Q: An exposed leucine sits on a loop in the middle of this site, on a phosphoribosyltransferase domain-containing protein from Betaproteobacteria.

The target is: MLSTWRTLLQPLPGICQVCGGWPTRPVCENCARRFAGPAARCRGCAAPVPEGLSRCGACLTRIEPQPLQACAAAVDYTYPWDRLIARFKFRGEPGWATPFAQRMLQSAHARDLLTQCGLVVPVPLTSTRLAERGYNQAWELVKAVQQQARLQGMALPALASPDALVRLVEAPDQHSLSREQRLQNLRGVFAAHPDRVAHIRAAHVLLVDDVTTTGATLHAGAQALLQAGAARVSALVFARTPPPD

The starting minibinder is: SDRTNLLKRFVKVVRQVDAALGSDFSDDAVALENAILDAAMRELEAELEEIKSDGDGGEVEIAEQYFEAAKQYAKLYRKSRRRRKAAAEAAQ

This is the structural model for those sequences.
Amino acid sequence: MLSTWRTLLQPLPGICQVCGGWPTRPVCENCARRFAGPAARCRGCAAPVPEGLSRCGACLTRIEPQPLQACAAAVDYTYPWDRLIARFKFRGEPGWATPFAQRMLQSAHARDLLTQCGLVVPVPLTSTRLAERGYNQAWELVKAVQQQARLQGMALPALASPDALVRLVEAPDQHSLSREQRLQNLRGVFAAHPDRVAHIRAAHVLLVDDVTTTGATLHAGAQALLQAGAARVSALVFARTPPPD
Amino acid sequence: SDRTNLLKRFVKVVRQVDAALGSDFSDDAVALENAILDAAMRELEAELEEIKSDGDGGEVEIAEQYFEAAKQYAKLYRKSRRRRKAAAEAAQ
Repeated sequence: MLSTWRTLLQPLPGICQVCGGWPTRPVCENCARRFAGPAARCRGCAAPVPEGLSRCGACLTRIEPQPLQACAAAVDYTYPWDRLIARFKFRGEPGWATPFAQRMLQSAHARDLLTQCGLVVPVPLTSTRLAERGYNQAWELVKAVQQQARLQGMALPALASPDALVRLVEAPDQHSLSREQRLQNLRGVFAAHPDRVAHIRAAHVLLVDDVTTTGATLHAGAQALLQAGAARVSALVFARTPPPD
Repeated sequence: SDRTNLLKRFVKVVRQVDAALGSDFSDDAVALENAILDAAMRELEAELEEIKSDGDGGEVEIAEQYFEAAKQYAKLYRKSRRRRKAAAEAAQ
């Protein structure tokens, strides 16, 4: 047995995994500051915004109703976070959930969402990805965020549910689909678990994932939760892919 | 068009059935559940066949995935009802 459950729960001692500095946390404070990314993010979609603004131009001008009330992110999905996330996702290192959660909680917006939401729900993996990884990264983040928030003395009203949102099938081959058809299809692969509808009804649900790109997966999960009777859905992610130049 | 979103239609039927049955786990309630869900699934299958006959490849792919999703949701719902029945019997 080369890896154990207990290794997943222990602090990661010793060497900064970005710069090699010693002795320190898995991402030392210098690297955490150096690679902090944007000082301000849109409260609607977490995209970077100039300081002093709370919403990006896309969110301010959007006419159609949006299923997400709000979205918080800690970092951009760029160096060094993209490499650390790859270790978290693909190399059997779920212990990264703790340092990622600590960083997510530095956001006042993330802390506000955690105190406002009554239900916290991970984005589910497909069965194929779950078999490949052995765990759901989003669920590991939910657990770590709640644990770290409690250690900081936060009163958390939320129930955490690992299965309130389900993925019913794998996504289809989308190479022949338009952008609008891809968004519609993603909305149809998620549903609220029938055993969890009572917890969803009238709740402000916090949907948690490790990375978001266009927001399509969060949008689809939120639609399924709203269809089940959620009053509002917000999202909390570790990393957001920045818009292209 | 919304015609490809077969899962949304099916989830709506399941919610209506669940509201109507409530905590009635009698043999008659189970038979009614099965009859309505089976009829709803046949309606979805008929709609899928219409889409296959006159839809483009993208519409057909989307509708097939929604139909598979509806089948998986029916299985989840039936398991939910069985668990709730067992819980109600244990509480008596």

How do they meet?

A: All structures and effects on binding here are computed, so they are plausible estimates rather than measurements. That leucine, target L168, touches L7 on binder helix 1 and A69, Q72 and Y73 on helix 3. Helix 3 spans the site from target S176 to D195, while helix 1 reaches target Q227.

Q: What does S80→M do, late in helix 3?

A: Computed binding goes down, so the starting design remains the baseline. Serine rests against target P194 and hydrogen-bonds to D195. Methionine is longer and lacks the hydroxyl, a possible cause, though the variant cannot be placed reliably.

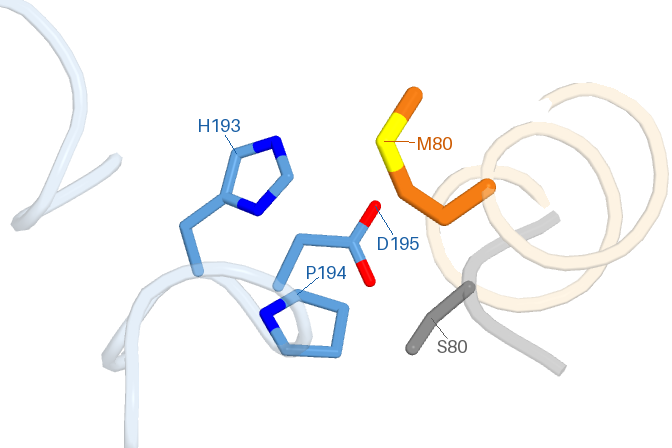
S80→M beside target H193, P194 and D195, with the old side chain gray, the new one orange and target residues blue. Each close-up shows one of several predicted models, with close polar atoms joined by dashes; only those that persist from model to model count as bonds in the text.

Q: And T4→S + G58→V + Q65→Y + Q72→L?

A: That ranks far lower. In the baseline, binder T4 hydrogen-bonds to target Q184, G58 grazes L177 and Q181, Q65 meets P172, and Q72 meets L168. Added bulk at 58 or 65 might crowd the interface, but the variant's placement is uncertain and no substitution can be singled out.

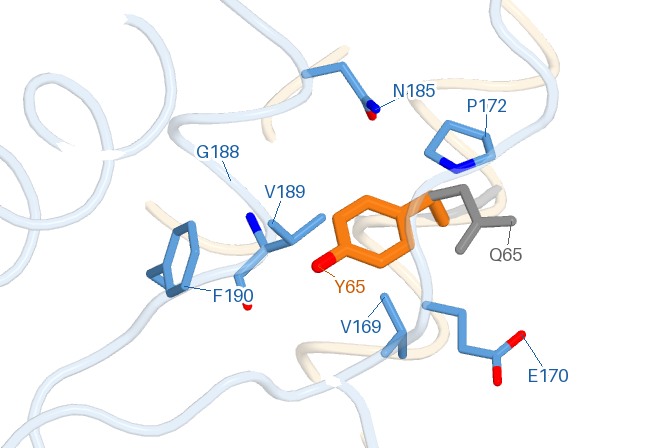
Q65→Y near target V169, P172 and N185, with the variant laid onto the earlier pose.

Q: What about V11→S + Q72→M?

A: The pair is predicted to be neutral and is not kept. Binder position 11 loses only a marginal contact with target Q227, and methionine lies against target L168 as the similarly sized glutamine does.

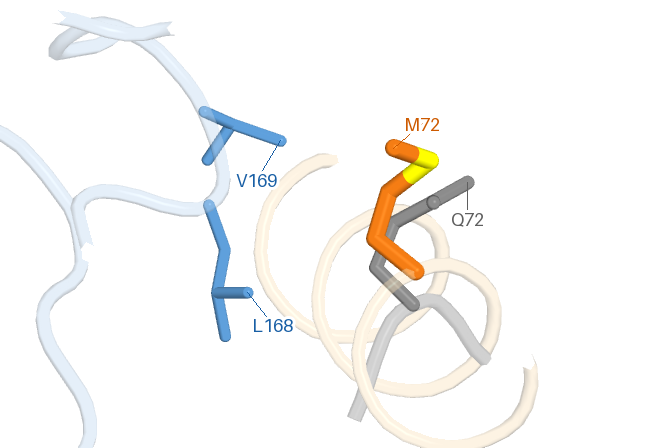
Q72→M beside target L168 and V169.

Q: How does E59→T + Q65→M + A69→W + Y73→W fare?

A: Computed binding falls sharply, with no dependable pose. Binder A69 and Y73 normally sit against target L168, and Y73 also against A191 and P194. Two tryptophans may not fit there, although the changes facing target Q181 and P172 could contribute.

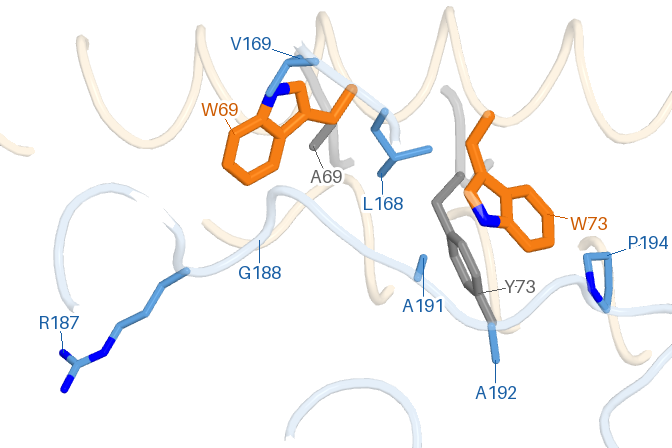
A69→W + Y73→W around target L168, A191 and P194.

Q: What happens with K8→P, in helix 1?

A: It ranks far higher and becomes the baseline. Lysine leans on target Q227 while proline only brushes it, so contacts do not explain the gain. Proline is often comfortable in a helix's first turn and may steady the backbone here.

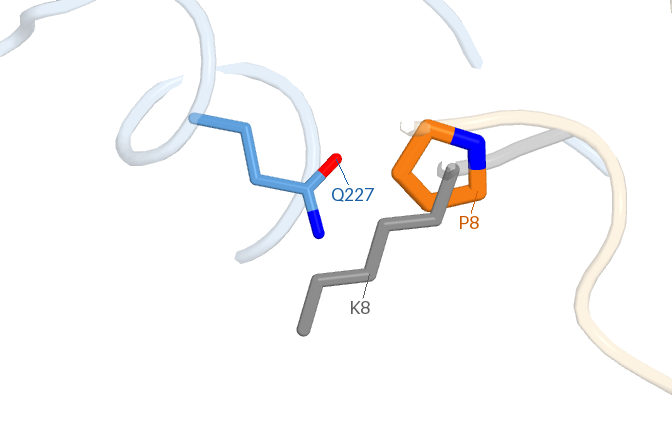
K8→P next to target Q227.

Q: And L76→W, in helix 3?

A: It is predicted to be strongly deleterious. Leucine fits against target V166, H193 and P194. Tryptophan trades H193 for L168, and the binder shifts, making some new contacts but losing others at target S176, Q181 and P172. The large ring seems to be accommodated at the expense of the helix's other end.

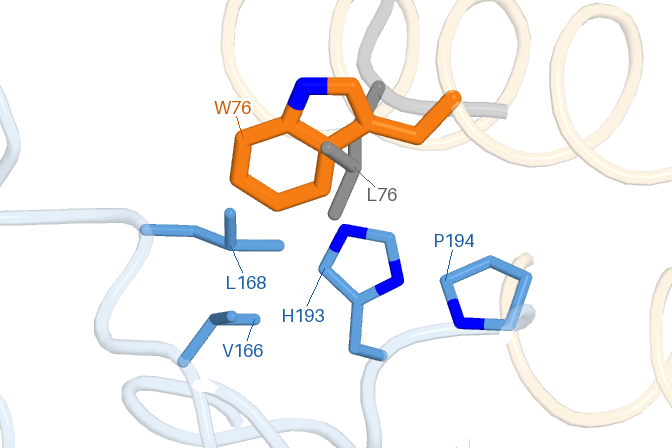
L76→W among target V166, L168, H193 and P194.

Q: Does E61→D matter?

A: Yes, it ranks lower. Glutamate hydrogen-bonds to target S176, whereas aspartate makes no lasting contact. With the same charge but one methylene fewer, it probably cannot reach.

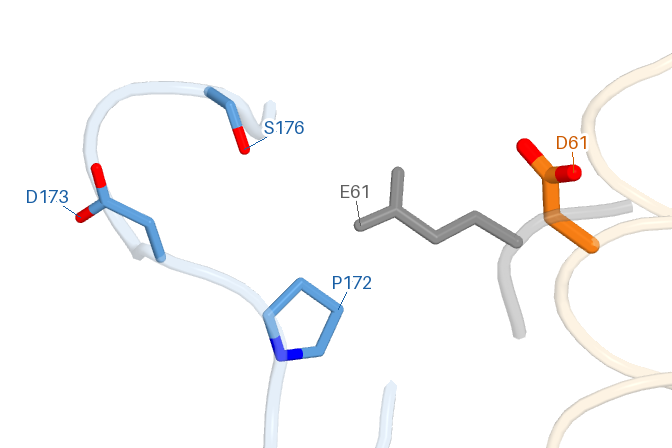
E61→D near target P172, D173 and S176.

Q: What comes of I62→W + Y66→Q?

A: Computed binding goes up, and both enter the baseline. Binder position 62 moves from target L177 and Q181 to a broader patch of V169, P172, N185, G188 and V189. Position 66 exchanges contact with V189 for a hydrogen bond to the G188 backbone. Binder Y73 also gains a bond to the target A192 backbone, while some packing elsewhere is lost. Either substitution, or both, could be responsible.

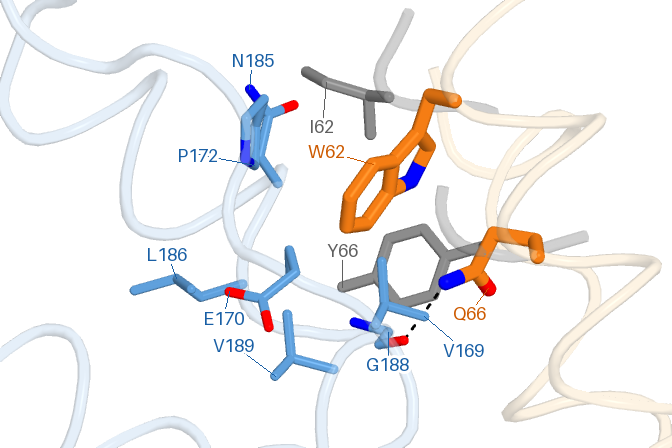
I62→W + Y66→Q by target V169, P172, N185, G188 and V189.

Q: How about D2→S + L7→D + Q16→E + W62→L?

A: This round ranks far lower. Binder L7's contact with target L168 vanishes, position 62 retains only target N185, and the pose shifts, breaking binder Q66's bond to G188. Positions 2 and 16 have little contact to lose. A charge facing the hydrophobic leucine is a plausible cause, but it is not isolated.

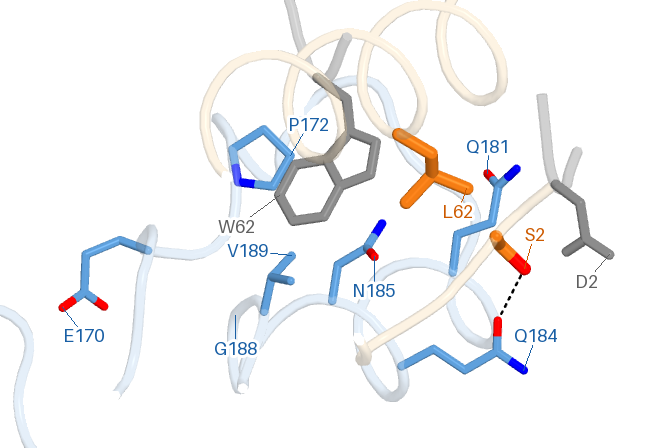
W62→L + D2→S with target P172, Q184, N185 and V189.

Q: And N5→D + Q72→E?

A: Computed binding holds level, and the baseline stays. Binder D5 forms a salt bridge with target R187, and E72 settles more fully against L168. Exposed salt bridges often yield little, since water already satisfies both charges.

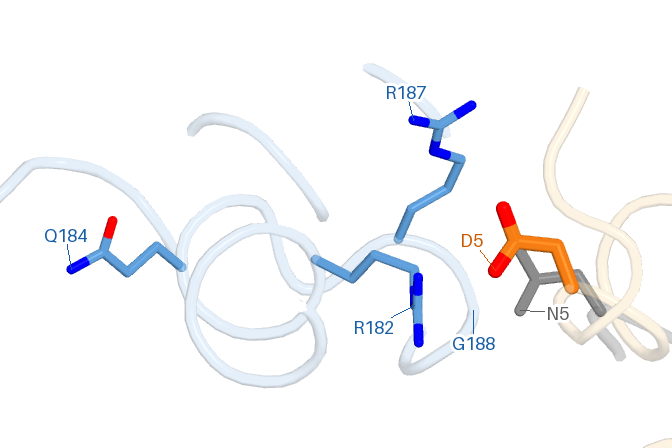
N5→D near target Q184, R187 and G188.

Q: What does G58→D do, early in helix 3?

A: It ranks about the same. Glycine has no persistent contact and aspartate only skims target L177, suggesting a position at the rim.

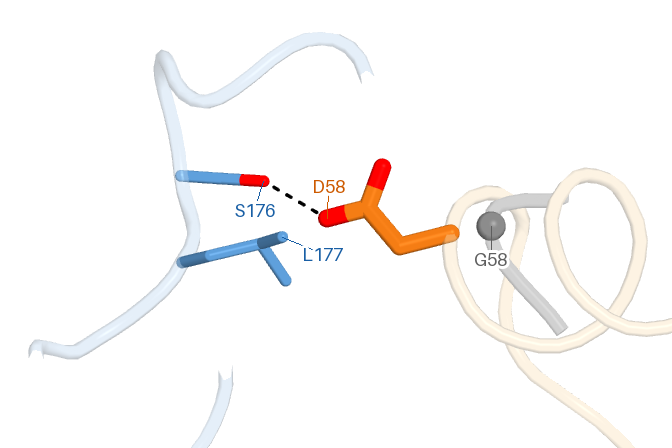
G58→D beside target S176 and L177.

Q: What about K12→T + R15→Q + W62→I + Q65→I?

A: The set is predicted to be beneficial and is carried forward. Binder T12 hydrogen-bonds to target Q227, where lysine had no steady partner. Q15 bonds to that residue's backbone, and a positive charge near target R201 is gone. Binder I62 gives up tryptophan's broad patch for target Q181 and N185, position 65 moves from V169 to P172, and Q66 switches its bond to the Q184 backbone. Better polar pairing and less repulsion may explain the gain, but the credit belongs to the group.

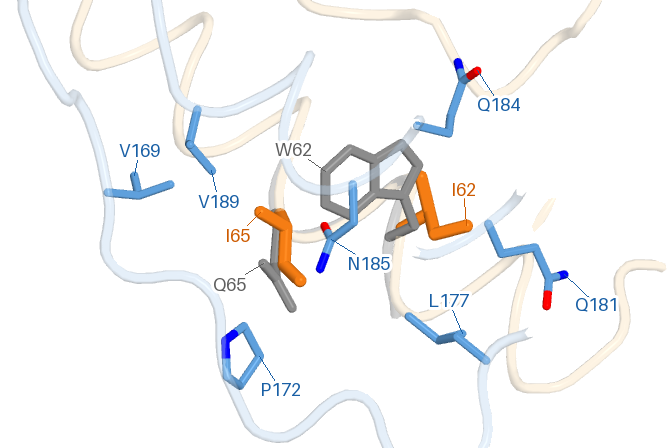
W62→I + Q65→I near target P172, Q181 and N185, with the old binder laid onto the new pose.

Q: What does N5→D do alone on this baseline?

A: It is predicted to be neutral. In this binder loop, asparagine and aspartate both hydrogen-bond to target Q184, so the charge appears to add little.

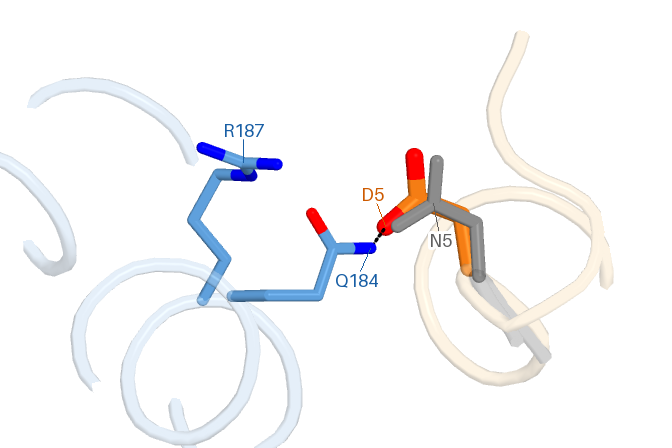
N5→D beside target Q184 and R187.

Q: And D56→T + I65→S?

A: The ranking hardly moves. Binder position 56 stays at the fringe of target Q181, serine 65 loosens the contact with P172, and S80 gains one with P194. Isoleucine at 65 thus looks dispensable.

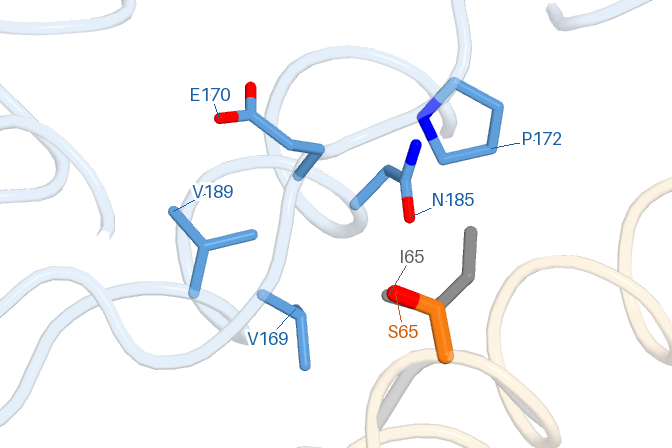
I65→S near target V169, E170, P172 and N185.

Q: How does D2→S + Q66→N compare?

A: Computed binding is essentially unchanged. Binder position 2 remains peripheral. The shorter asparagine loses the hydrogen bond to the target Q184 backbone, while binder S80 again meets P194. That bond may be worth little, or its loss may be offset.

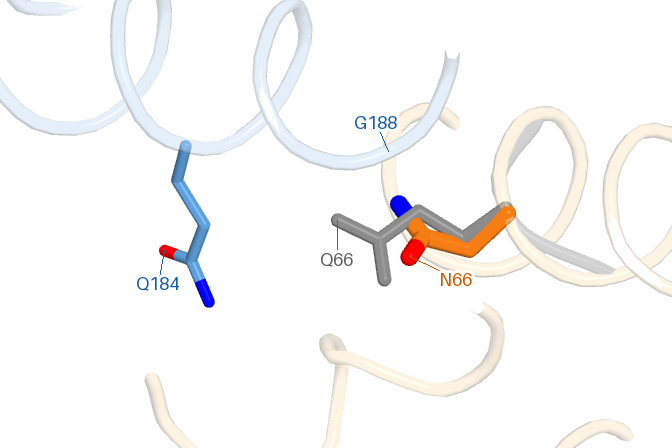
Q66→N beside target Q184 and G188.

Q: What follows from I62→L + R83→N?

A: It ranks level with the baseline. Leucine covers target Q181 and N185 just as isoleucine does. Binder position 83 loses its salt bridge to target D195, perhaps tolerated because the baseline also pairs R84 with that aspartate.

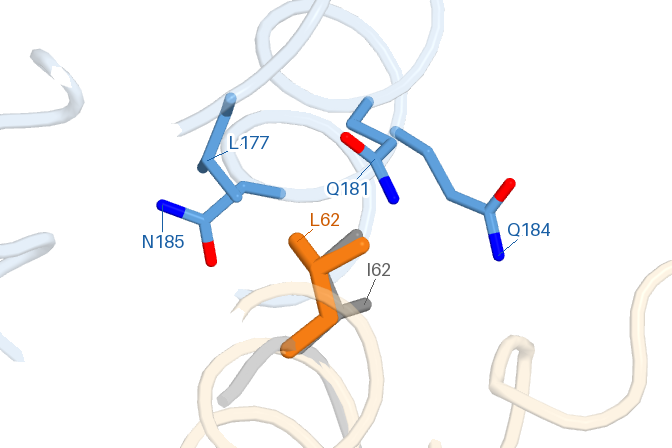
I62→L among target L177, Q181, Q184 and N185.

Q: And V11→Q + Q66→H?

A: Computed binding drops steeply. Binder Q11 still touches target Q227, and H66 hydrogen-bonds to the backbones of both Q184 and G188. However, binder T12 loses its bond to Q227, and Y73 its bond to A192. The larger side chains may disturb the overall fit, though their effects cannot be separated.

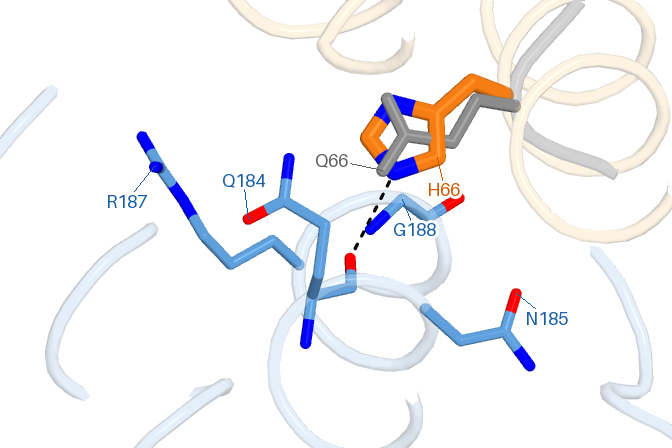
Q66→H by target Q184, R187 and G188.

Q: Which design ranks highest overall?

A: The one carrying K8→P + K12→T + R15→Q + Q65→I + Y66→Q, with position 62 back at isoleucine. It ranks far above the start, and its interface is predicted with confidence.

Its sequence is: SDRTNLLPRFVTVVQQVDAALGSDFSDDAVALENAILDAAMRELEAELEEIKSDGDGGEVEIAEIQFEAAKQYAKLYRKSRRRRKAAAEAAQ

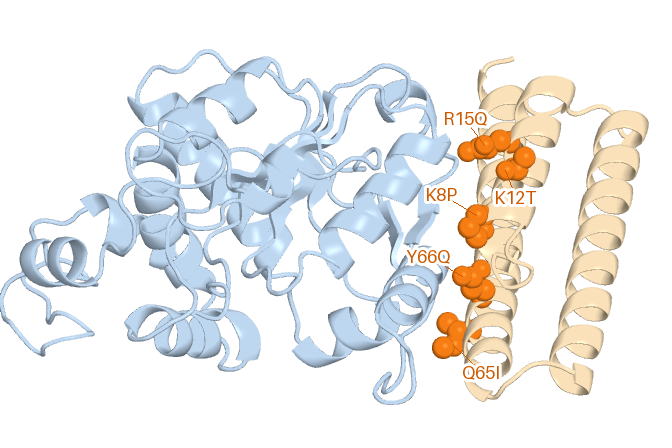
The whole complex, with the target pale blue, the binder pale orange and side chains that differ from the start as orange spheres.

Q: So what does this target want from a binder?

A: The predictions favor a closely fitted hydrophobic center, with binder L7, A69, Y73 and L76 covering target L168, V166 and P194. In helix 1 they favor proline at 8, the clearest single gain, with V11 and the uncharged, polar T12 and Q15 around target Q227. Along helix 3 they favor glutamate over aspartate at 61, a hydrophobic side chain at 62, an amide at 66, and a small hydroxyl at 80 with arginine nearby for target D195. Binder positions 5, 58, 65 and 72 tolerate some variation.

They disfavor tryptophan at 76 and methionine at 80. Less certainly, because these substitutions come in groups, they also argue against aspartate at 7, tryptophans at 69 and 73, and glutamine at 11 together with histidine at 66.